The target is an HTH arsR-type domain-containing protein from Sporocytophaga myxococcoides.

Target sequence: MAITKRNEFQAHQVKISVLAKALAHPARVAIMELLAAKGPCLCGSIVNELPLSQSTISQHLKDLKEAGLIKGAIDGPRVYYSLDEEQFRLSKIFMDRFYNESFRAIENTKKVLQN

Starting binder sequence: SPMTYEEQLEAAEEAADRLLARIGRNQARLAESSDPEERRRLKAQIASDIEQAELLKDRIGELNRLIREQQ

Modelled complex:
């Protein structure tokens, strides 16, 4: 499993890395912002909003879904994409703790280096 | 005597770590489960645990700010 491949690192480090990799393309950020603003969308609706081909949008949707950041709901021949709100909230928890703990460590280092 | 902000922070971080680990285990169980009743129970538990983890995250952030202001 993917977590087993990275068992040399802590779970939060792996979670942050997966999130960062998924968001390492401006098109994927734009897709997520669109889904947050509009709710569930067909791929065609997303294609109409962005300056990218349908095949490129489809690949970005697959990448976001595999990272767990969006989900697809099947309705007959249609697939509606939406944010996975639970994963989005969880990702924020990991990122906020990363920043908070990092800034605390920075401040503690400053105190140790000061007399 | 009341706990210091640093002691409160340590306790909140430990609770958050336990909760995040439980979320991860239950997400792994959910990915492998085909039993509809088990899946429903795991989804509900994950959702509740995420809400609790958000509260702990906010408290941890507040405690970090308060500790910085003491300095």
């Amino acid at each position: 499993m993917a977590i087993t491949k990275r068992n040399e690192f802590q779970a939060h480090q792996v979670k942050i890395s997966v999130l960062a990799k998924a968001l390492a393309h401006p098109a994927r950020v734009a897709i997520m912002e669109l889904l947050a603003a509009k709710g569930p969308c067909l791929c065609g609706s997303i294609v109409n909003e962005l300056p990218l081909s349908q095949s490129t949008i489809s690949q970005h949707l697959k990448d976001l879904k595999e990272a767990g950041l969006i989900k697809g709901a099947i309705d007959g021949p249609r697939v509606y994409y939406s944010l996975d709100e639970e994963q989005f909230r969880l990702s924020k928890i990991f990122m906020d703790r990363f920043y908070n703990e990092s800034f605390r460590a920075i401040e503690n280092t400053k105190k140790v280096l000061q007399n | 005597s009341p706990m210091t902000y640093e002691e409160q922070l340590e306790a909140a971080e430990e609770a958050a770590d336990r909760l995040l680990a439980r979320i991860g285990r239950n997400q792994a169980r959910l990915a492998e489960s085909s039993d509809p009743e088990e899946r429903r129970r795991l989804k509900a538990q994950i959702a509740s645990d995420i809400e609790q983890a958000e509260l702990l995250k906010d408290r941890i952030g507040e405690l970090n700010r308060l500790i910085r202001e003491q300095q």

Nothing here is measured: every structure and every effect on binding is a computed prediction.

With D17Y in place, the binder is predicted to underperform the template, meaning the best design so far, here the starting sequence. D17, on binder helix 1, forms a salt bridge with target R97. Tyrosine removes the charge and adds bulk, but the variant cannot be placed reliably on the target, so the cause is uncertain.

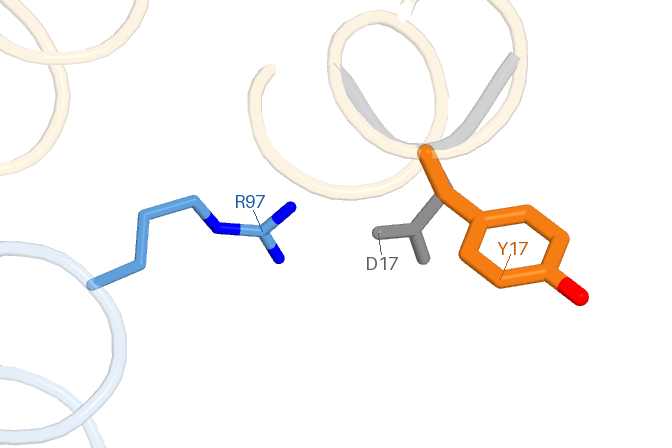
D17Y near target R97, overlaid on the template's pose, with the old side chain gray, the new one orange and target residues blue. Dashes in these pictures mark polar contacts in a single prediction; the discussion ignores those that don't recur across predictions.

For Q27F/E32T/E54K, predicted binding is weakened. E54, on binder helix 2, pairs with target R89 and rests against I93, whereas binder Q27 and E32 make little or no contact. A lysine facing arginine could be repelled, though three swaps and an unsettled pose leave that unproven.

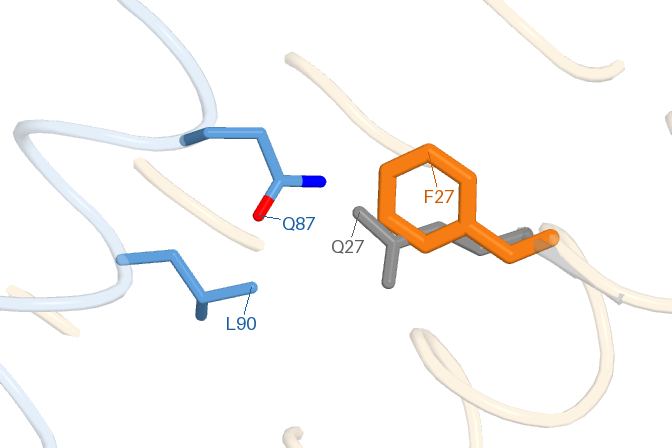
Q27F near target Q87 and L90, overlaid on the template's pose.

For this binder, E32R is computed to be binding-neutral. This helix 1 glutamate has no lasting target partner, which may explain why reversing its charge is tolerated, although the variant's pose is uncertain.

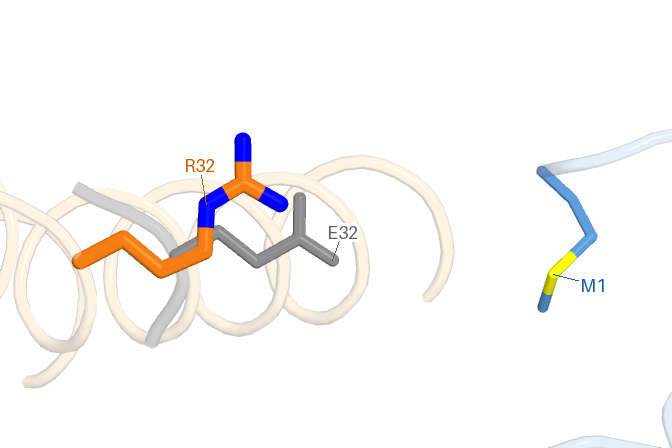
E32R, shown with target M1.

Modeling suggests that Q27E/E54G loosens binding relative to the template. Binder Q27 only grazes target Q87 and L90, making position 54 the likelier cause: glycine cannot pair with target R89 and tends to destabilize helices. No dependable pose emerges.

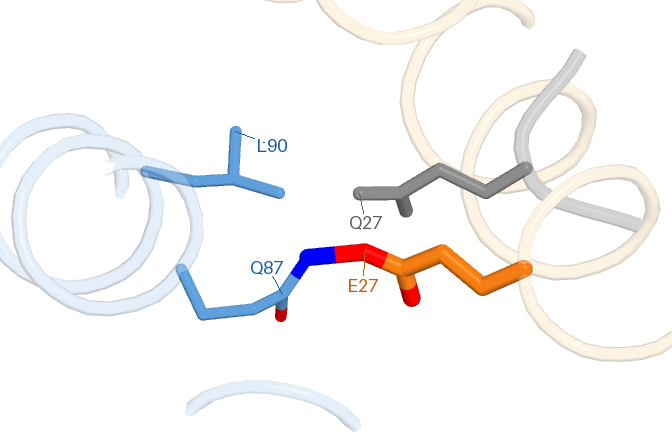
Q27E beside target Q87 and L90.

With K57Q in place, the binder is predicted to outperform the template by a wide margin. On helix 2, K57 touches target I93 and forms a salt bridge with D96, but also lies near the target's positive K92. Neutral glutamine settles against target D96 and R97. Relief of repulsion plausibly outweighs the lost bridge. This variant becomes the template.

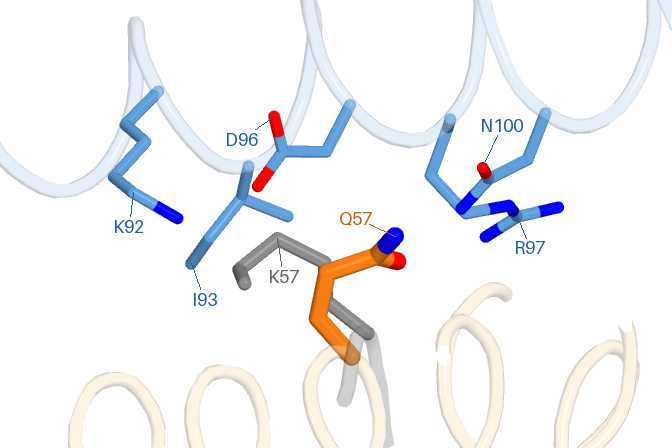
K57Q among target K92, I93, D96, R97 and N100.

For I50H, predicted binding is greatly weakened. I50, on helix 2, nestles against target E86, R89 and L90. A polar ring probably suits the leucine and the hydrocarbon stems of its charged neighbors less well, and the variant finds no clear docking position.

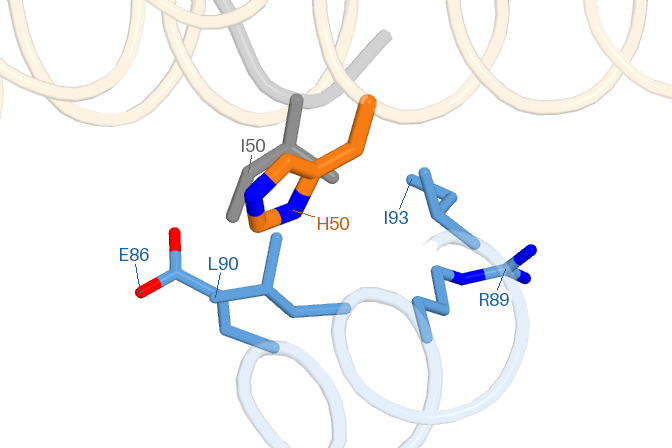
I50H with target E86, R89, L90 and I93.

The helix 2 pair I46H/N64Y is expected to hinder binding. Position 46 grazes target E86 before and after. N64 only brushes target N100 and R104, whereas tyrosine lies against target F103, R104 and E107 and hydrogen-bonds to the F103 backbone. Elsewhere, binder L20 loses target I93 and binder D58 nears the like-charged target D96, which may offset those gains.

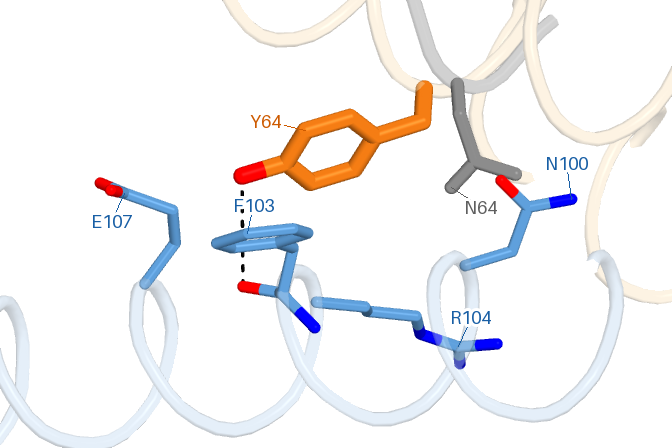
N64Y with target N100, F103, R104 and E107.

Modeling suggests that E54Q/Q57Y/N64M loosens binding severely. These helix 2 swaps remove the charge facing target R89, put a large ring where glutamine meets target D96 and R97, and make a marginal contact nonpolar. Without a trustworthy pose or single swaps, their effects cannot be separated.

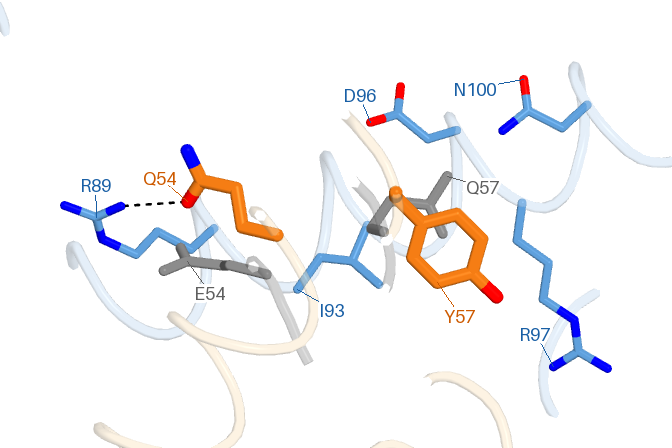
Q57Y and E54Q with target R89, I93, D96, R97 and N100.

With N64Q in place, the binder roughly matches the template in predicted binding. The longer amide turns a glancing contact into hydrogen bonds with target N100, including its backbone. Such bonds may merely replace bonds to water, and the template keeps N64.

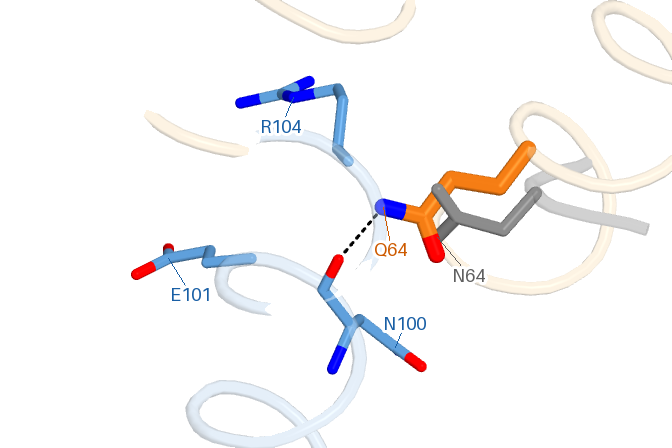
N64Q near target N100, E101 and R104.

For N64K, computed binding is weakened. Lysine hardly reaches target N100 and brings positive charge to a site near target R104. Binder L20 and Q57 gain contacts, but binder L9 loses target R104 and binder I50 loses target L90, so the cost may be spread across the interface.

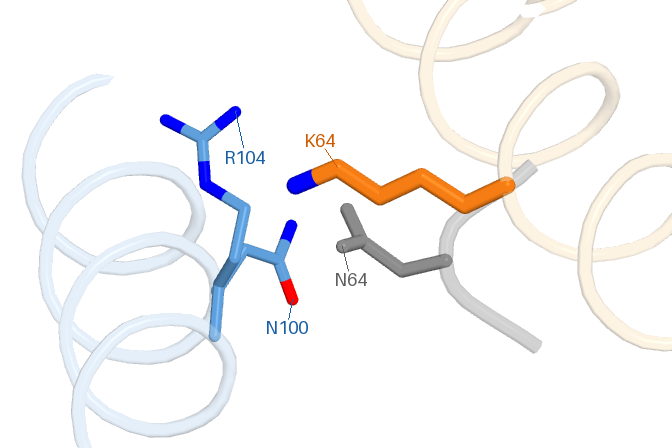
N64K near target N100 and R104.

For this binder, I23V is predicted to be binding-neutral. Both side chains reach from helix 1 to target L90, suggesting that a slightly smaller hydrophobic group suffices. The template keeps I23.

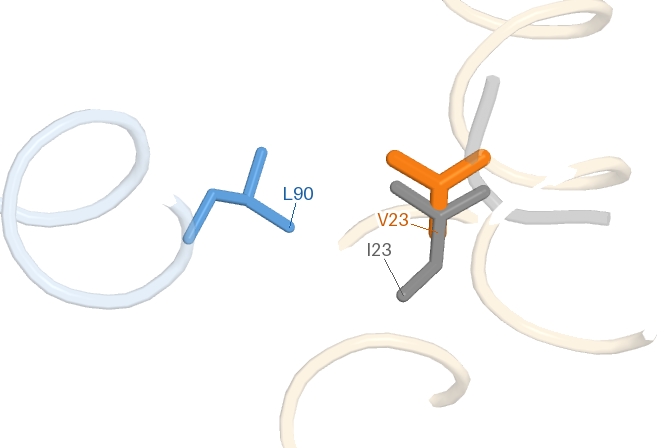
I23V beside target L90.

Modeling suggests that L20V/E54K loosens binding sharply. L20, on helix 1, covers target I93 and F94, a hydrophobic patch that the shorter valine may struggle to reach, while lysine again replaces the partner of target R89. Either could contribute, and the pose is unresolved.

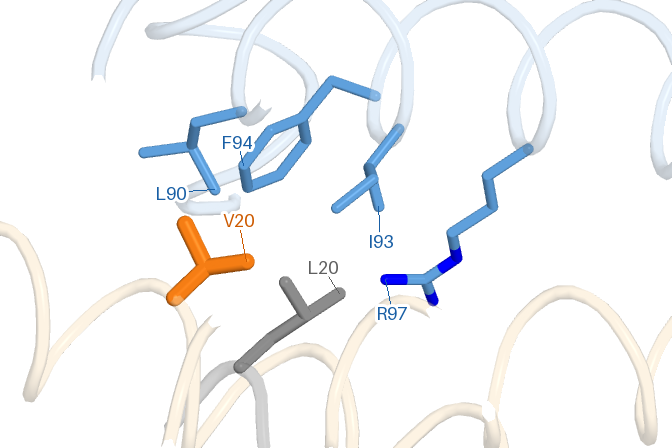
L20V with target L90, I93, F94 and R97.

With E54P in place, the binder is predicted to fall far below the template. Proline cannot form the bridge to target R89 and lacks the backbone hydrogen a helix needs. No reliable complex emerges, and lost charge and a distorted helix 2 are both plausible causes.

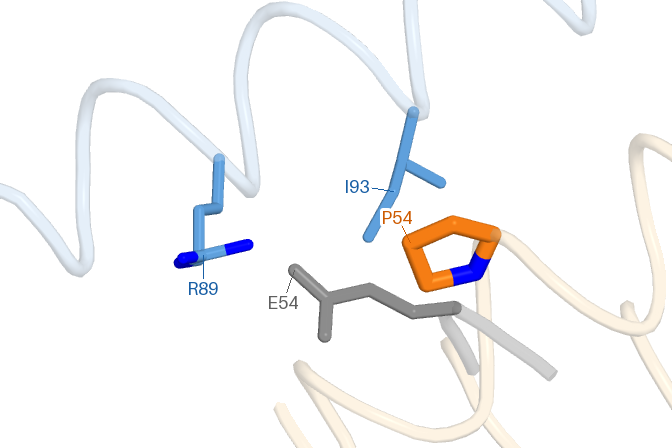
E54P beside target R89 and I93.

For E13L/I23M/E54A, predicted binding is weakened. On helix 1, L13 still touches target R104 but loses the glutamate's salt bridge, and M23 only skims target L90. A54 keeps target I93 but gives up R89. Losing these charge pairs may outweigh the contacts gained elsewhere, such as binder A53 with target I93.

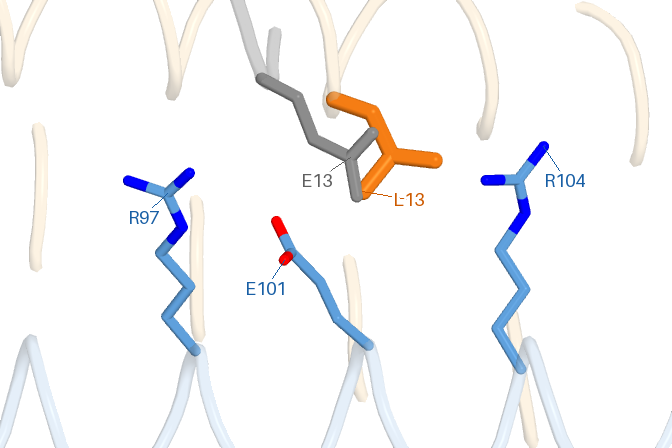
E13L with target R97, E101 and R104.

The pair D17L/I60A is computed to be binding-neutral. L17 only brushes target R97, and position 60 on helix 2 remains a faint contact. Binder E13 and Q57 gain hydrogen bonds to R97, perhaps compensating for the lost salt bridge. That bridge thus looks dispensable here, and D17Y may have suffered partly from bulk. Neither swap is kept.

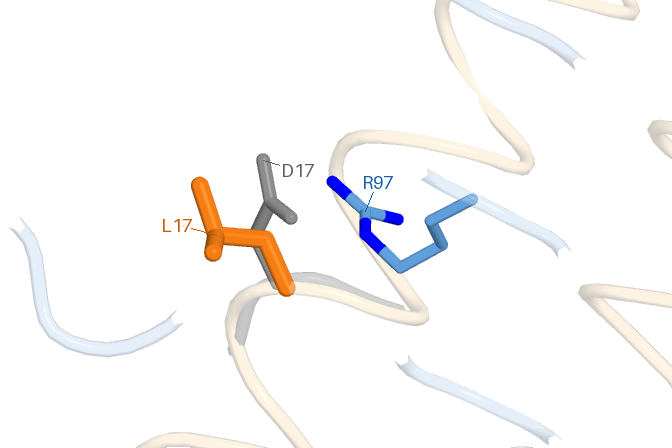
D17L beside target R97.

The modeled complex suggests that Q57E leaves binding essentially unchanged. Glutamate touches target I93 and forms a salt bridge with R97, yet does no better than glutamine, which stays. This supports the inference that removing lysine's positive charge is what matters at position 57.

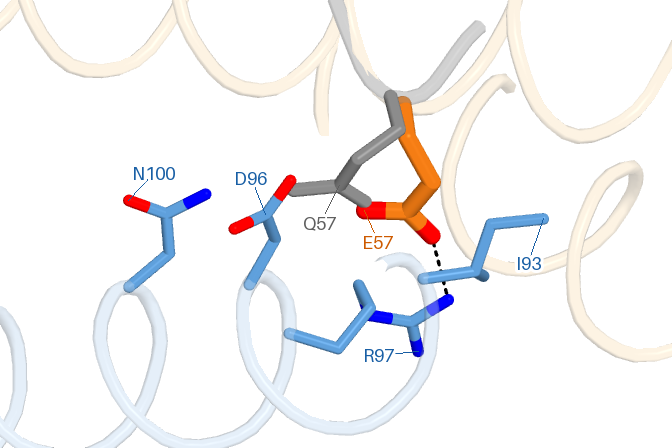
Q57E with target I93, D96, R97 and N100.

With E13K/G61A in place, the binder is predicted to outperform the template. E13 pairs with target R104 but sits near the negative E101; lysine instead pairs with E101 and leans on target R97. Position 61 barely reaches target N100 either way, though alanine may steady helix 2. Either swap could be responsible, and both enter the template.

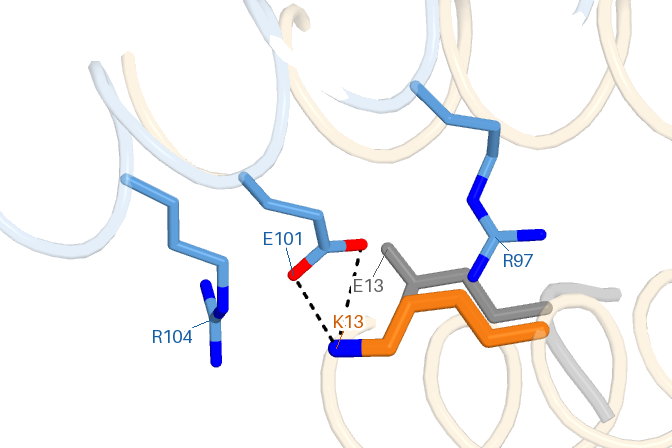
E13K with target R97, E101 and R104.

For L9A/K13S/E32R, predicted binding is greatly improved. On helix 1, A9 largely withdraws from target R104, while S13 trades lysine's salt bridge for hydrogen bonds to both target E101 and R104. R32 has no steady partner. Elsewhere, binder E6 pairs with target K111 as binder Q71 leaves it, and binder I50 and A53 meet target I93, with I50 leaving L90. Smaller side chains may let the helices seat better, but no swap can be credited alone. All three are kept.

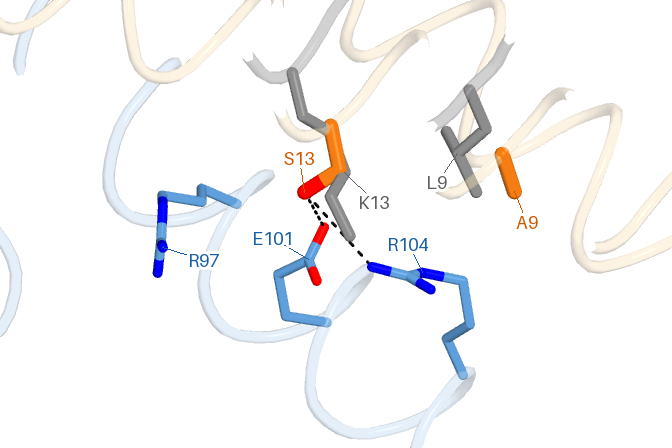
K13S and L9A with target R97, E101 and R104.

The best design overall carries L9A/E13S/E32R/K57Q/G61A relative to the start. It is predicted to bind far better, with a confidently modeled interface.

Final binder sequence: SPMTYEEQAEAASEAADRLLARIGRNQARLARSSDPEERRRLKAQIASDIEQAELLQDRIAELNRLIREQQ

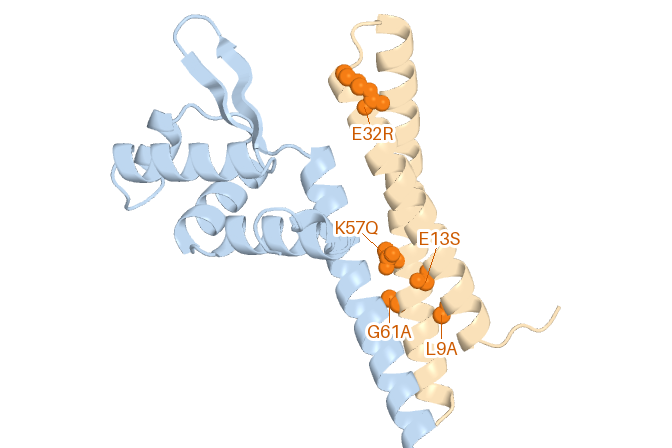
The final complex, with the target pale blue, the binder pale orange and side chains that differ from the start as orange spheres.

The predictions favor a binder that covers the target's helical L90, I93 and F94 patch with aliphatic side chains: L20, I50, A53, and isoleucine or valine at 23. Around this core, binder E6, E10, D17 and E54 pair with target K111, R104, R97 and R89, respectively. Every variant lacking E54 fares worse, although only proline is tested alone, whereas D17 appears more negotiable.

They also favor glutamine or glutamate over lysine at binder position 57 and, in combination with alanines at 9 and 61, a small hydrogen-bonding serine at 13, between the target's opposite charges. They disfavor histidine at 50, proline at 54, tyrosine at 17 and lysine at 64, and extra contacts from position 64 bring no predicted gain in the variants tried.